# Minibinder swaps against a FixJ domain-like response regulator

The target was a two component response regulator (FixJ domain-like) from Methylobacteriaceae, or possibly one domain of it.

Target sequence: MSTPLPSPIYVVDDDPAVLQSLCFLLEGEGHRVEAFGSGACVLAAFPGPEPHYIVVDYVMPAMDGIEVFSRLRALDVRAPVVLMTGDPGVSVRRRAREIGLPLIEKPLAYEPLLAMLATGVVLSPNASP

Starting binder: SLKMKKKFKPYNKEEVIFEVFKFVNKLEKDDDATDDDFEEVIEFLRENEDVLGSKMINRLIEYVKKAMKEAKKKKKKQ

Predicted starting complex, target first:
Amino acid sequence: MSTPLPSPIYVVDDDPAVLQSLCFLLEGEGHRVEAFGSGACVLAAFPGPEPHYIVVDYVMPAMDGIEVFSRLRALDVRAPVVLMTGDPGVSVRRRAREIGLPLIEKPLAYEPLLAMLATGVVLSPNASP
Amino acid sequence: SLKMKKKFKPYNKEEVIFEVFKFVNKLEKDDDATDDDFEEVIEFLRENEDVLGSKMINRLIEYVKKAMKEAKKKKKKQ
Repeated sequence: MSTPLPSPIYVVDDDPAVLQSLCFLLEGEGHRVEAFGSGACVLAAFPGPEPHYIVVDYVMPAMDGIEVFSRLRALDVRAPVVLMTGDPGVSVRRRAREIGLPLIEKPLAYEPLLAMLATGVVLSPNASP
Repeated sequence: SLKMKKKFKPYNKEEVIFEVFKFVNKLEKDDDATDDDFEEVIEFLRENEDVLGSKMINRLIEYVKKAMKEAKKKKKKQ
């Protein structure tokens, strides 16, 4: 059997320009990327192969990124997850920290995201880097 | 075009990429968009080649040209 293809990065955002920008940046770094326009869309990929990483927007219609994270974990999806948000208040930062969900700010601050992907150091909820 | 926005400070790489996708998405929805509108995006990319580098600028120009071709197909179906 040949070596399997690298697991993709899943990107979840309801803004097409954000999805396209992240796909473009990540593909430029050599990553495989799959884009999803909603929480429901990404959840429908499971059960299924685990991605290398999941990048999820916080503010989305119907299901926000924290709810997406909770449902992924309930499905026993163990891929690392990072939350994106445009204007994180103290409450969102606290909630993300309490569940061990790393957070990056929009618009596109891809340098922190690339650093996380390169190290693979986005830890489980109970660990610190 | 209306408008690859002008700023006091130079765009960084992330800003250029996001603005290109954002603006092309607007053009794709604009029935009055012309080839000249898409060519202005390409000009914007060339003005920022030093920030993007040759490989990235070529990938983005290819994307814009593809979007322009799709816009022409949409108009001919009318």

All structures and binding outcomes here come from predictions, with nothing measured.

## The binder's N-terminal loop and helix 3

The first step was the swap K3G, and its predicted binding outlook was likely neutral. Neither lysine nor glycine at this binder loop position kept in touch with the target. The starting binder remained the best design so far.

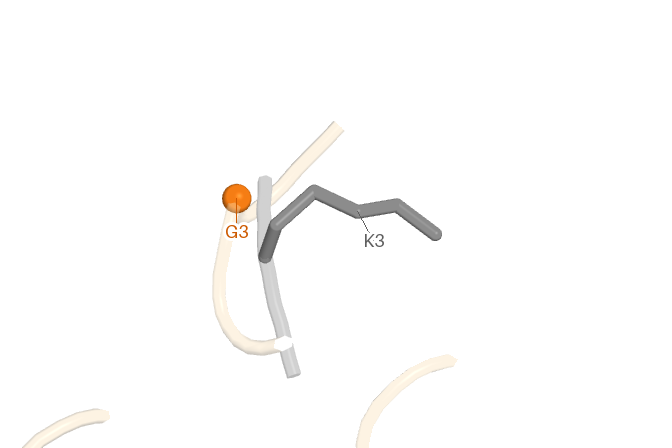
K3G, with the old side chain in gray and the new in orange; target residues, blue in these close-ups, are too distant to appear here. These views use one predicted model apiece and draw its polar contacts as dashes; only those that persist from model to model count as bonds in the text.

The predicted change in binding for L60E was a large decrease. L60, on binder helix 3, had rested against target F24, whereas the glutamate variant could not be placed reliably on the target. A charged group is costly to bury and was probably a poor partner for that nonpolar ring. L60 stayed.

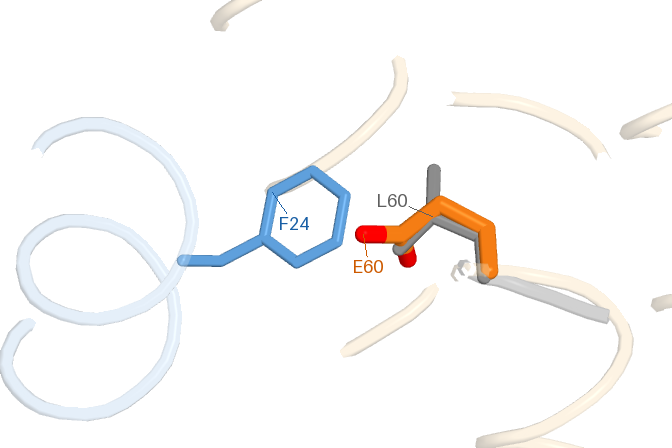
L60E beside target F24, with the variant laid onto the earlier design's pose.

## Binder helices 1 and 2

After F18Y, modelled binding of the target improved. F18, on binder helix 1, had lain against target A17 and V18. Tyrosine kept those contacts and also reached target D15, touching it and forming a hydrogen bond. The added hydroxyl, a good donor for a carboxylate, most likely explained the gain. This became the best design so far.

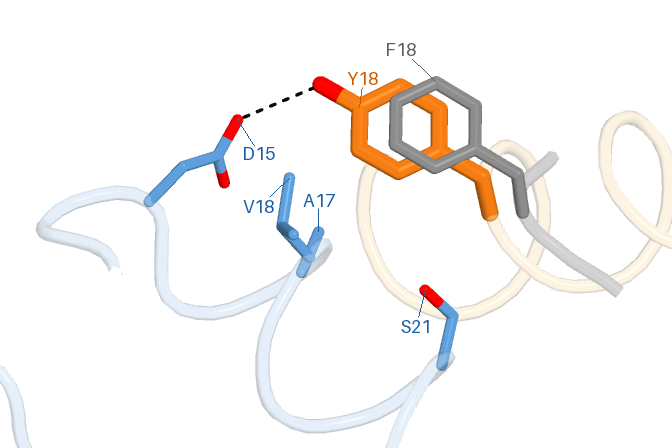
F18Y with target D15, A17, V18 and S21.

Against the best design so far, the expected binding outcome for D36K was a wash. The swap reversed a charge on binder helix 2, but neither side chain had a lasting contact with the target. It was not carried forward.

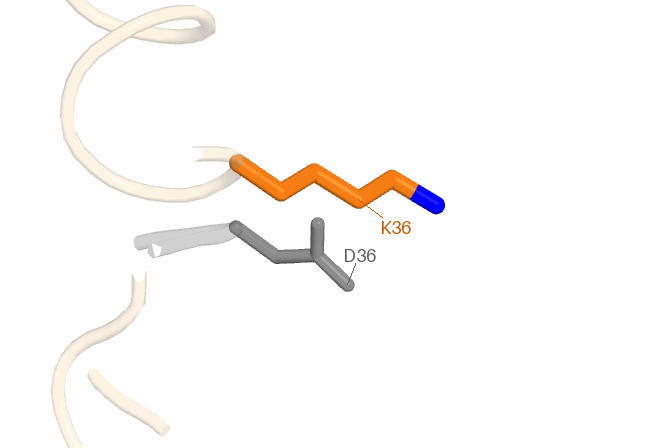
D36K, with no target residue near enough to be drawn.

## Around target A17, Q20, F24 and Y110

For E14Q, M56H and Y63M together, the computed binding outlook was likely neutral. On binder helix 1, Q14 kept the glutamate's contact with target Y110 and added target L25. On helix 3, H56 met target F24 as methionine had, while M63 lost the tyrosine's hydrogen bond to target Q20. That bond may have been dispensable, or the other swaps may have offset its loss. None was kept.

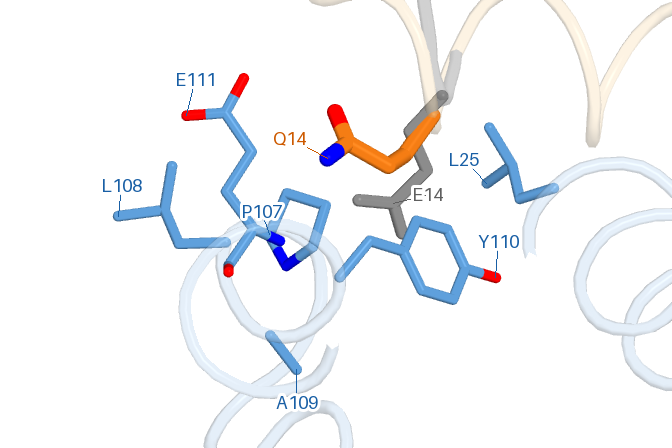
E14Q near target L25, Y110 and E111.

The next step combined Y18W, M56E and Y63D, and predicted binding showed a large decrease. Binder W18 still covered target A17 and V18 but lost the hydrogen bond to D15. Binder E56 stayed against target F24, and D63 gave up the bond to target Q20 and only grazed F24. Binder K22 gained a contact with target A17. Both the missing bonds and the acids beside a nonpolar ring could have hurt, and the set was dropped.

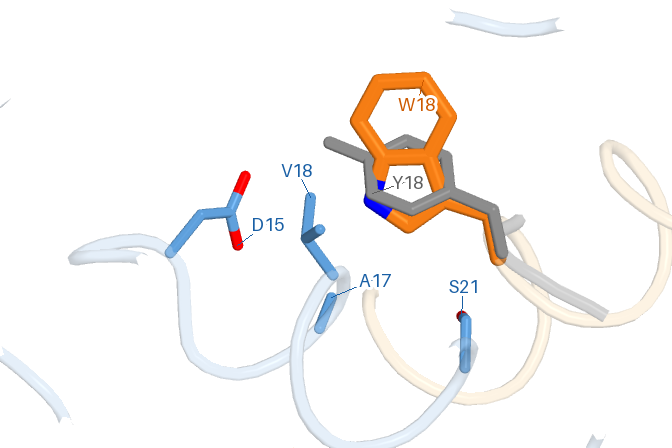
Y18W with target D15, A17, V18 and S21.

After F21V, K22M and R59S, modelled binding deteriorated sharply. F21, on binder helix 1, had spanned target A17, Q20, S21 and F24, and the smaller valine no longer reached S21. Binder M22 sat more fully against target A17 than lysine had, but S59 on helix 3 kept little of the arginine's contact with target F24. Binder N25 and Y63 both lost their hydrogen bonds to target Q20, with Y63 leaning on F24 instead. Removing bulk may have unsettled these neighbours. The swaps were discarded.

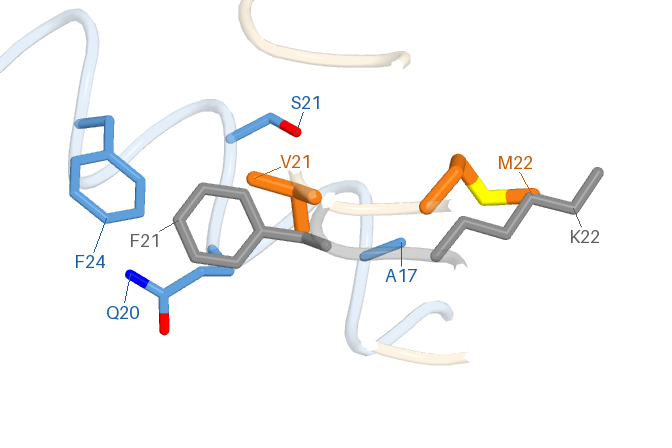
F21V and K22M with target A17, Q20, S21 and F24.

Compared with the best design so far, the predicted binding outcome for E14D, Y18F and Y63L was a large loss. Binder D14 still touched target Y110 but lay near target E111, another negative charge. Binder F18 kept target A17 and V18 without bonding to D15, and binder L63 exchanged the bond to target Q20 for contact with F24. Repulsion and lost hydrogen bonds plausibly added up, and nothing was retained.

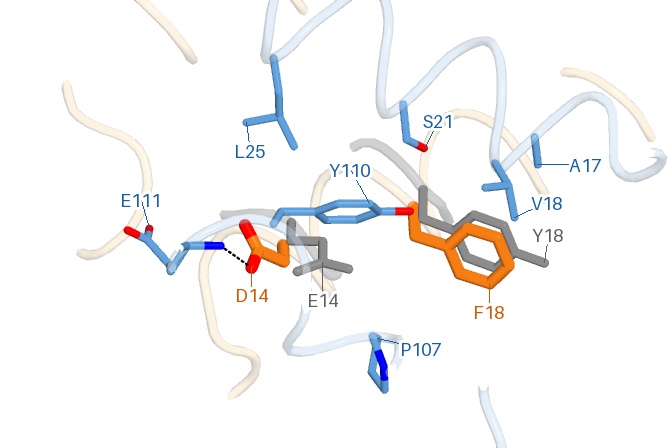
E14D and Y18F near target A17, V18, Y110 and E111.

For E14P, I17V and K55R, the predicted binding outlook was likely positive. On binder helix 1, P14 still met target Y110, and V17 touched target S21, F24 and L25 just as isoleucine had. Position 55 on helix 3 had no stable partner before or after. The contacts did not explain the gain, though removing an acid near target E111 may have helped. All three swaps entered the best design so far.

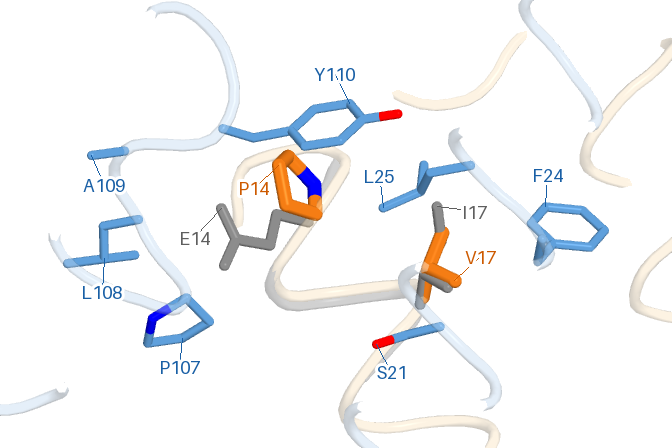
I17V and E14P with target S21, F24, L25 and Y110.

## Binder positions 3 and 65

K3G was tried again on this new background, and the computed change in binding was essentially none. As before, this loop position made no sustained contact with either residue in place, and K3 stayed.

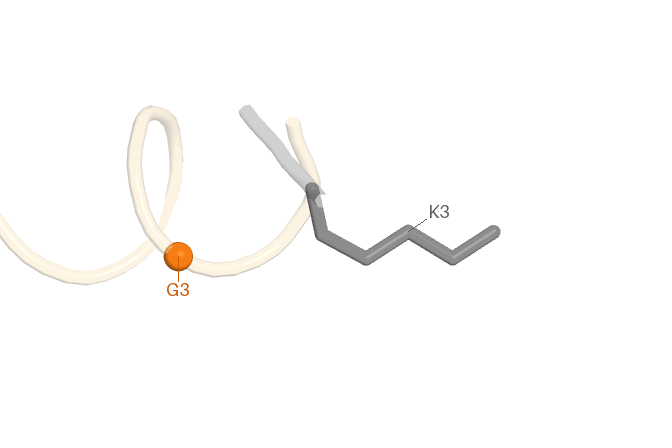
K3G, with the old binder laid onto the new pose and no target residue close enough to show.

After K65R, expected binding of the target remained comparable. The swap conserved a positive charge on binder helix 3, where neither residue engaged the target. Binder M56 picked up a contact with target L25, to no evident benefit, and the swap was left behind.

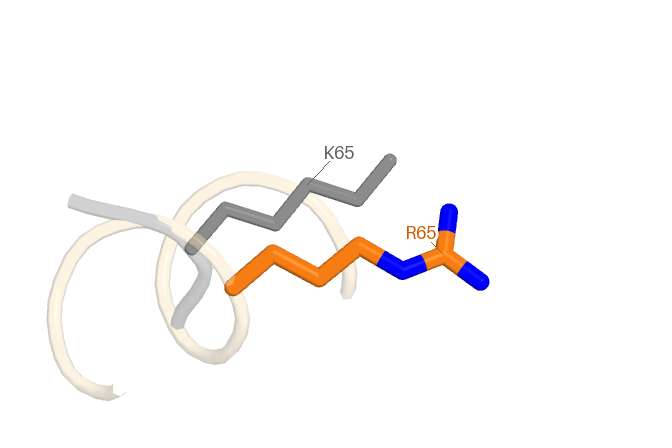
K65R, with no target residue within drawing distance.

## Along the target surface from D15 to L25

Relative to the best design so far, the modelled binding outcome for E15Y, Y18F and Y63L was a loss. E15, on binder helix 1, had touched target L108, which the tyrosine did not. Binder F18 again lacked the hydrogen bond to target D15, and binder L63 lay on target F24 instead of bonding to Q20. The earlier single swap at position 18 made the missing hydroxyl a likely contributor. The set was not adopted.

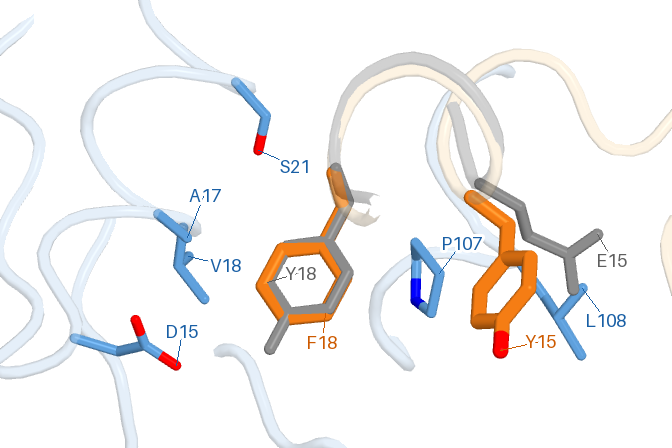
Y18F and E15Y near target D15, A17, V18 and L108.

For P14Q, F21Q and N25Y, the predicted binding outlook was strongly negative. On binder helix 1, P14 had met target Y110, F21 had covered target A17, Q20, S21 and F24, and N25 had hydrogen bonded to target Q20. The variant had no dependable placement, so its contacts could not be read. Replacing a central aromatic ring with a polar amide was one plausible cause. All three swaps were dropped.

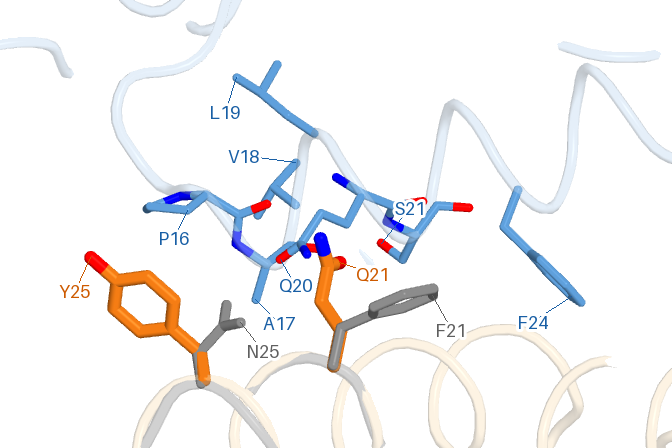
F21Q and N25Y near target A17, Q20, S21 and F24, with the variant laid onto the earlier design's pose.

The computed change in binding for N12S, P14Y and M56N was an increase. In a binder loop, S12 lost the asparagine's faint contact with target L108. Binder Y14 lay against target S21, L22 and L25, where proline had met Y110, and binder N56 kept the methionine's contact with target F24. A backbone hydrogen bond also appeared between binder Y18 and target S21. Fuller coverage of the target helix may have helped, but this step did not separate the swaps. Together they formed the best design so far.

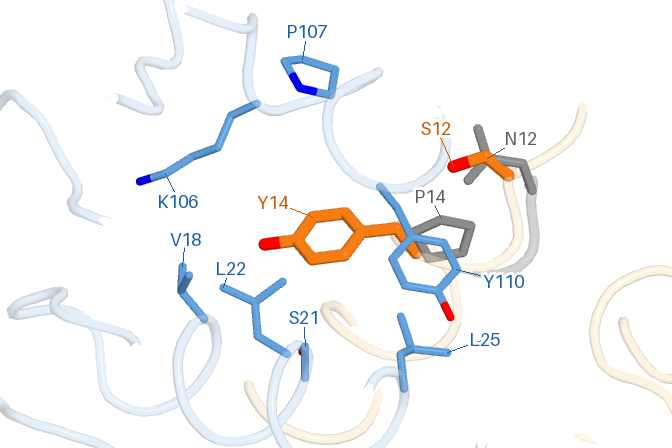
P14Y and N12S with target S21, L22, L25 and Y110.

After Y14P, K69E and K77A, predicted binding remained comparable. Binder P14 touched target Y110 and E111 in place of S21, L22 and L25, and the backbone bond between binder Y18 and target S21 disappeared. Positions 69 and 77 on helix 3 had no persistent target partners in either form. Unless those swaps compensated, the tyrosine's contacts were not essential, which cautioned against crediting Y14 alone for the previous gain. The best design so far was unchanged.

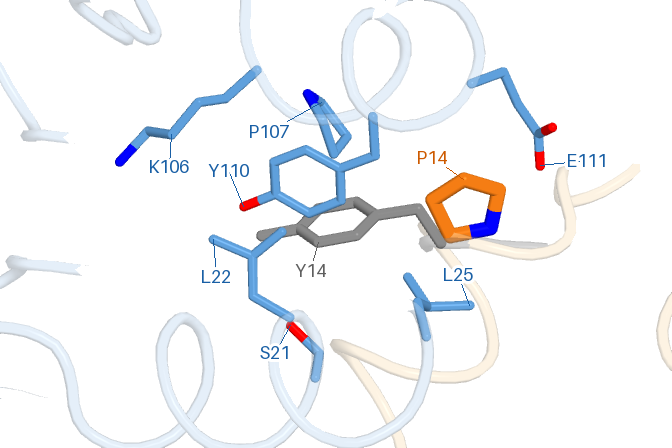
Y14P with target S21, L22, L25, Y110 and E111.

Set against the best design so far, the expected binding outcome for Y14P, Y18F and K26E was a loss. Binder P14 again left target S21, L22 and L25 for Y110, and position 26 on helix 1 held no regular contact either way. Binder F18 stayed on target A17 and V18 but lost the hydrogen bonds to D15 and S21. Since Y14P had just been tolerated, Y18F was the likeliest cause. None of these swaps was kept.

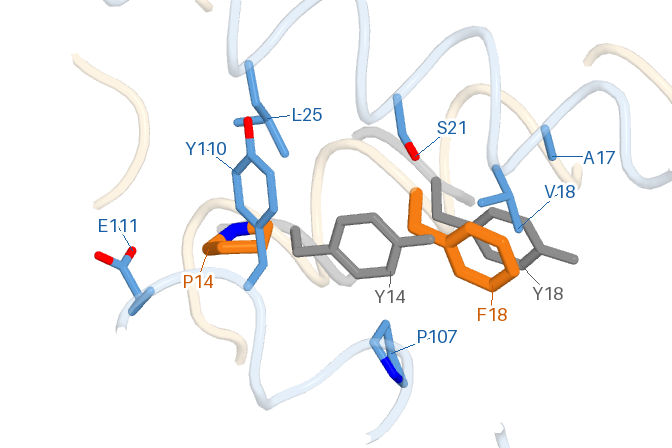
Y14P and Y18F near target A17, V18, S21 and Y110.

## Binder positions 21 and 25, opposite target Q20

For V17Y, F21L and N25S, all on binder helix 1, the modelled binding outlook was strongly negative. Y17 kept the valine's partners, but L21 no longer reached target A17 and S25 lost the bond to target Q20. Binder Y18 gained contact with target S21 while losing its bond to D15, and binder N56 left target F24. New salt bridges joined binder K13 to target E29 and binder R59 to target E27. The spread of changes suggested a shifted fit that the salt bridges could not repay, and the set was discarded.

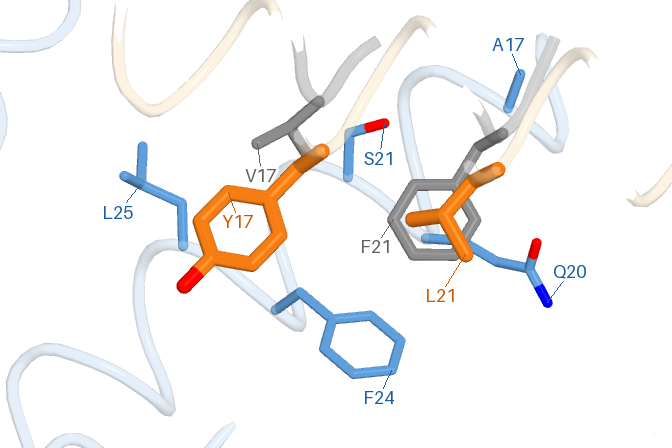
F21L and V17Y with target A17, Q20, S21, F24 and L25.

The predicted change in binding for F21N, N25L and N56F was a large decrease. Binder N21 still touched target A17, Q20 and F24 and formed a hydrogen bond to S21. Binder L25 traded the bond to target Q20 for packing against P16, A17 and Q20. Binder F56 met target L25 rather than F24, binder Y63 gained target F24, and binder Y14 lost target S21. A small polar residue probably could not replace the ring at position 21, though the other swaps may have shared the blame. The set was dropped.

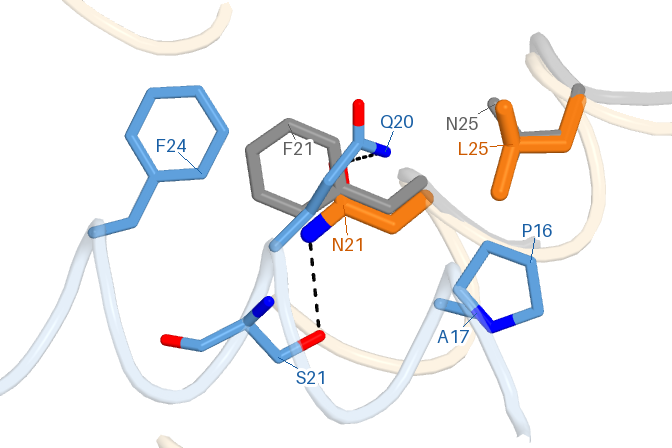
F21N and N25L with target P16, A17, Q20, S21 and F24.

## The whole interface

The best design overall carried N12S, E14Y, I17V, F18Y, K55R and M56N. It was predicted to bind far better than the start, and its interface was modelled with confidence.

Final binder: SLKMKKKFKPYSKYEVVYEVFKFVNKLEKDDDATDDDFEEVIEFLRENEDVLGSRNINRLIEYVKKAMKEAKKKKKKQ

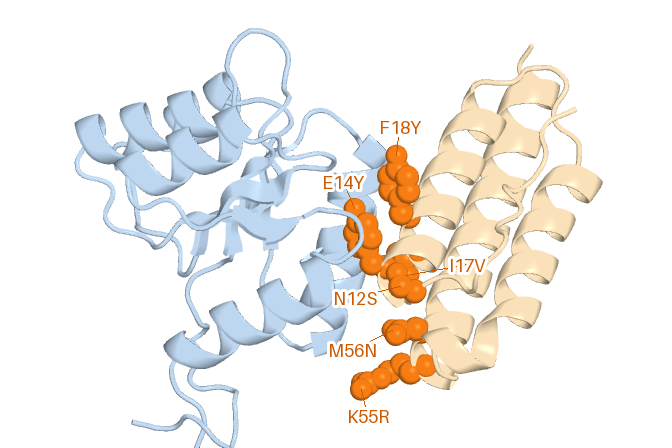
The final complex, with the target pale blue, the binder pale orange and the side chains that differ from the start as orange spheres.

The predictions favored a binder that covers the target helix from A17 to L25 with aromatic and aliphatic side chains and reaches D15 with a hydrogen bond. Tyrosine at binder position 18 did both and had the clearest support: it helped as a single swap, and every variant that removed it fared worse. Phenylalanine was favored at position 21, across target A17, Q20, S21 and F24. Variants with valine, leucine, glutamine or asparagine there all did far worse, although each carried other swaps. Binder N25 bonded to target Q20, but was never changed apart from F21, so its own worth remained uncertain.

Around target F24, the predictions favored a nonpolar leucine at binder position 60, accompanied in the best design by V17 and R59. Position 56 accommodated methionine, histidine or asparagine, and position 14 accommodated tyrosine, proline or glutamine in suitable combinations. Binder Y63 also bonded to target Q20, though one variant lost that bond without evident cost.

The predictions argued against glutamate at position 60, losing the hydroxyl at 18 and giving up the ring at 21. Acids at 56 and 63, and aspartate at 14 near target E111, were also suspect, on the evidence of combined swaps only. Single swaps away from the interface, at 3, 36 and 65, offered no predicted gain.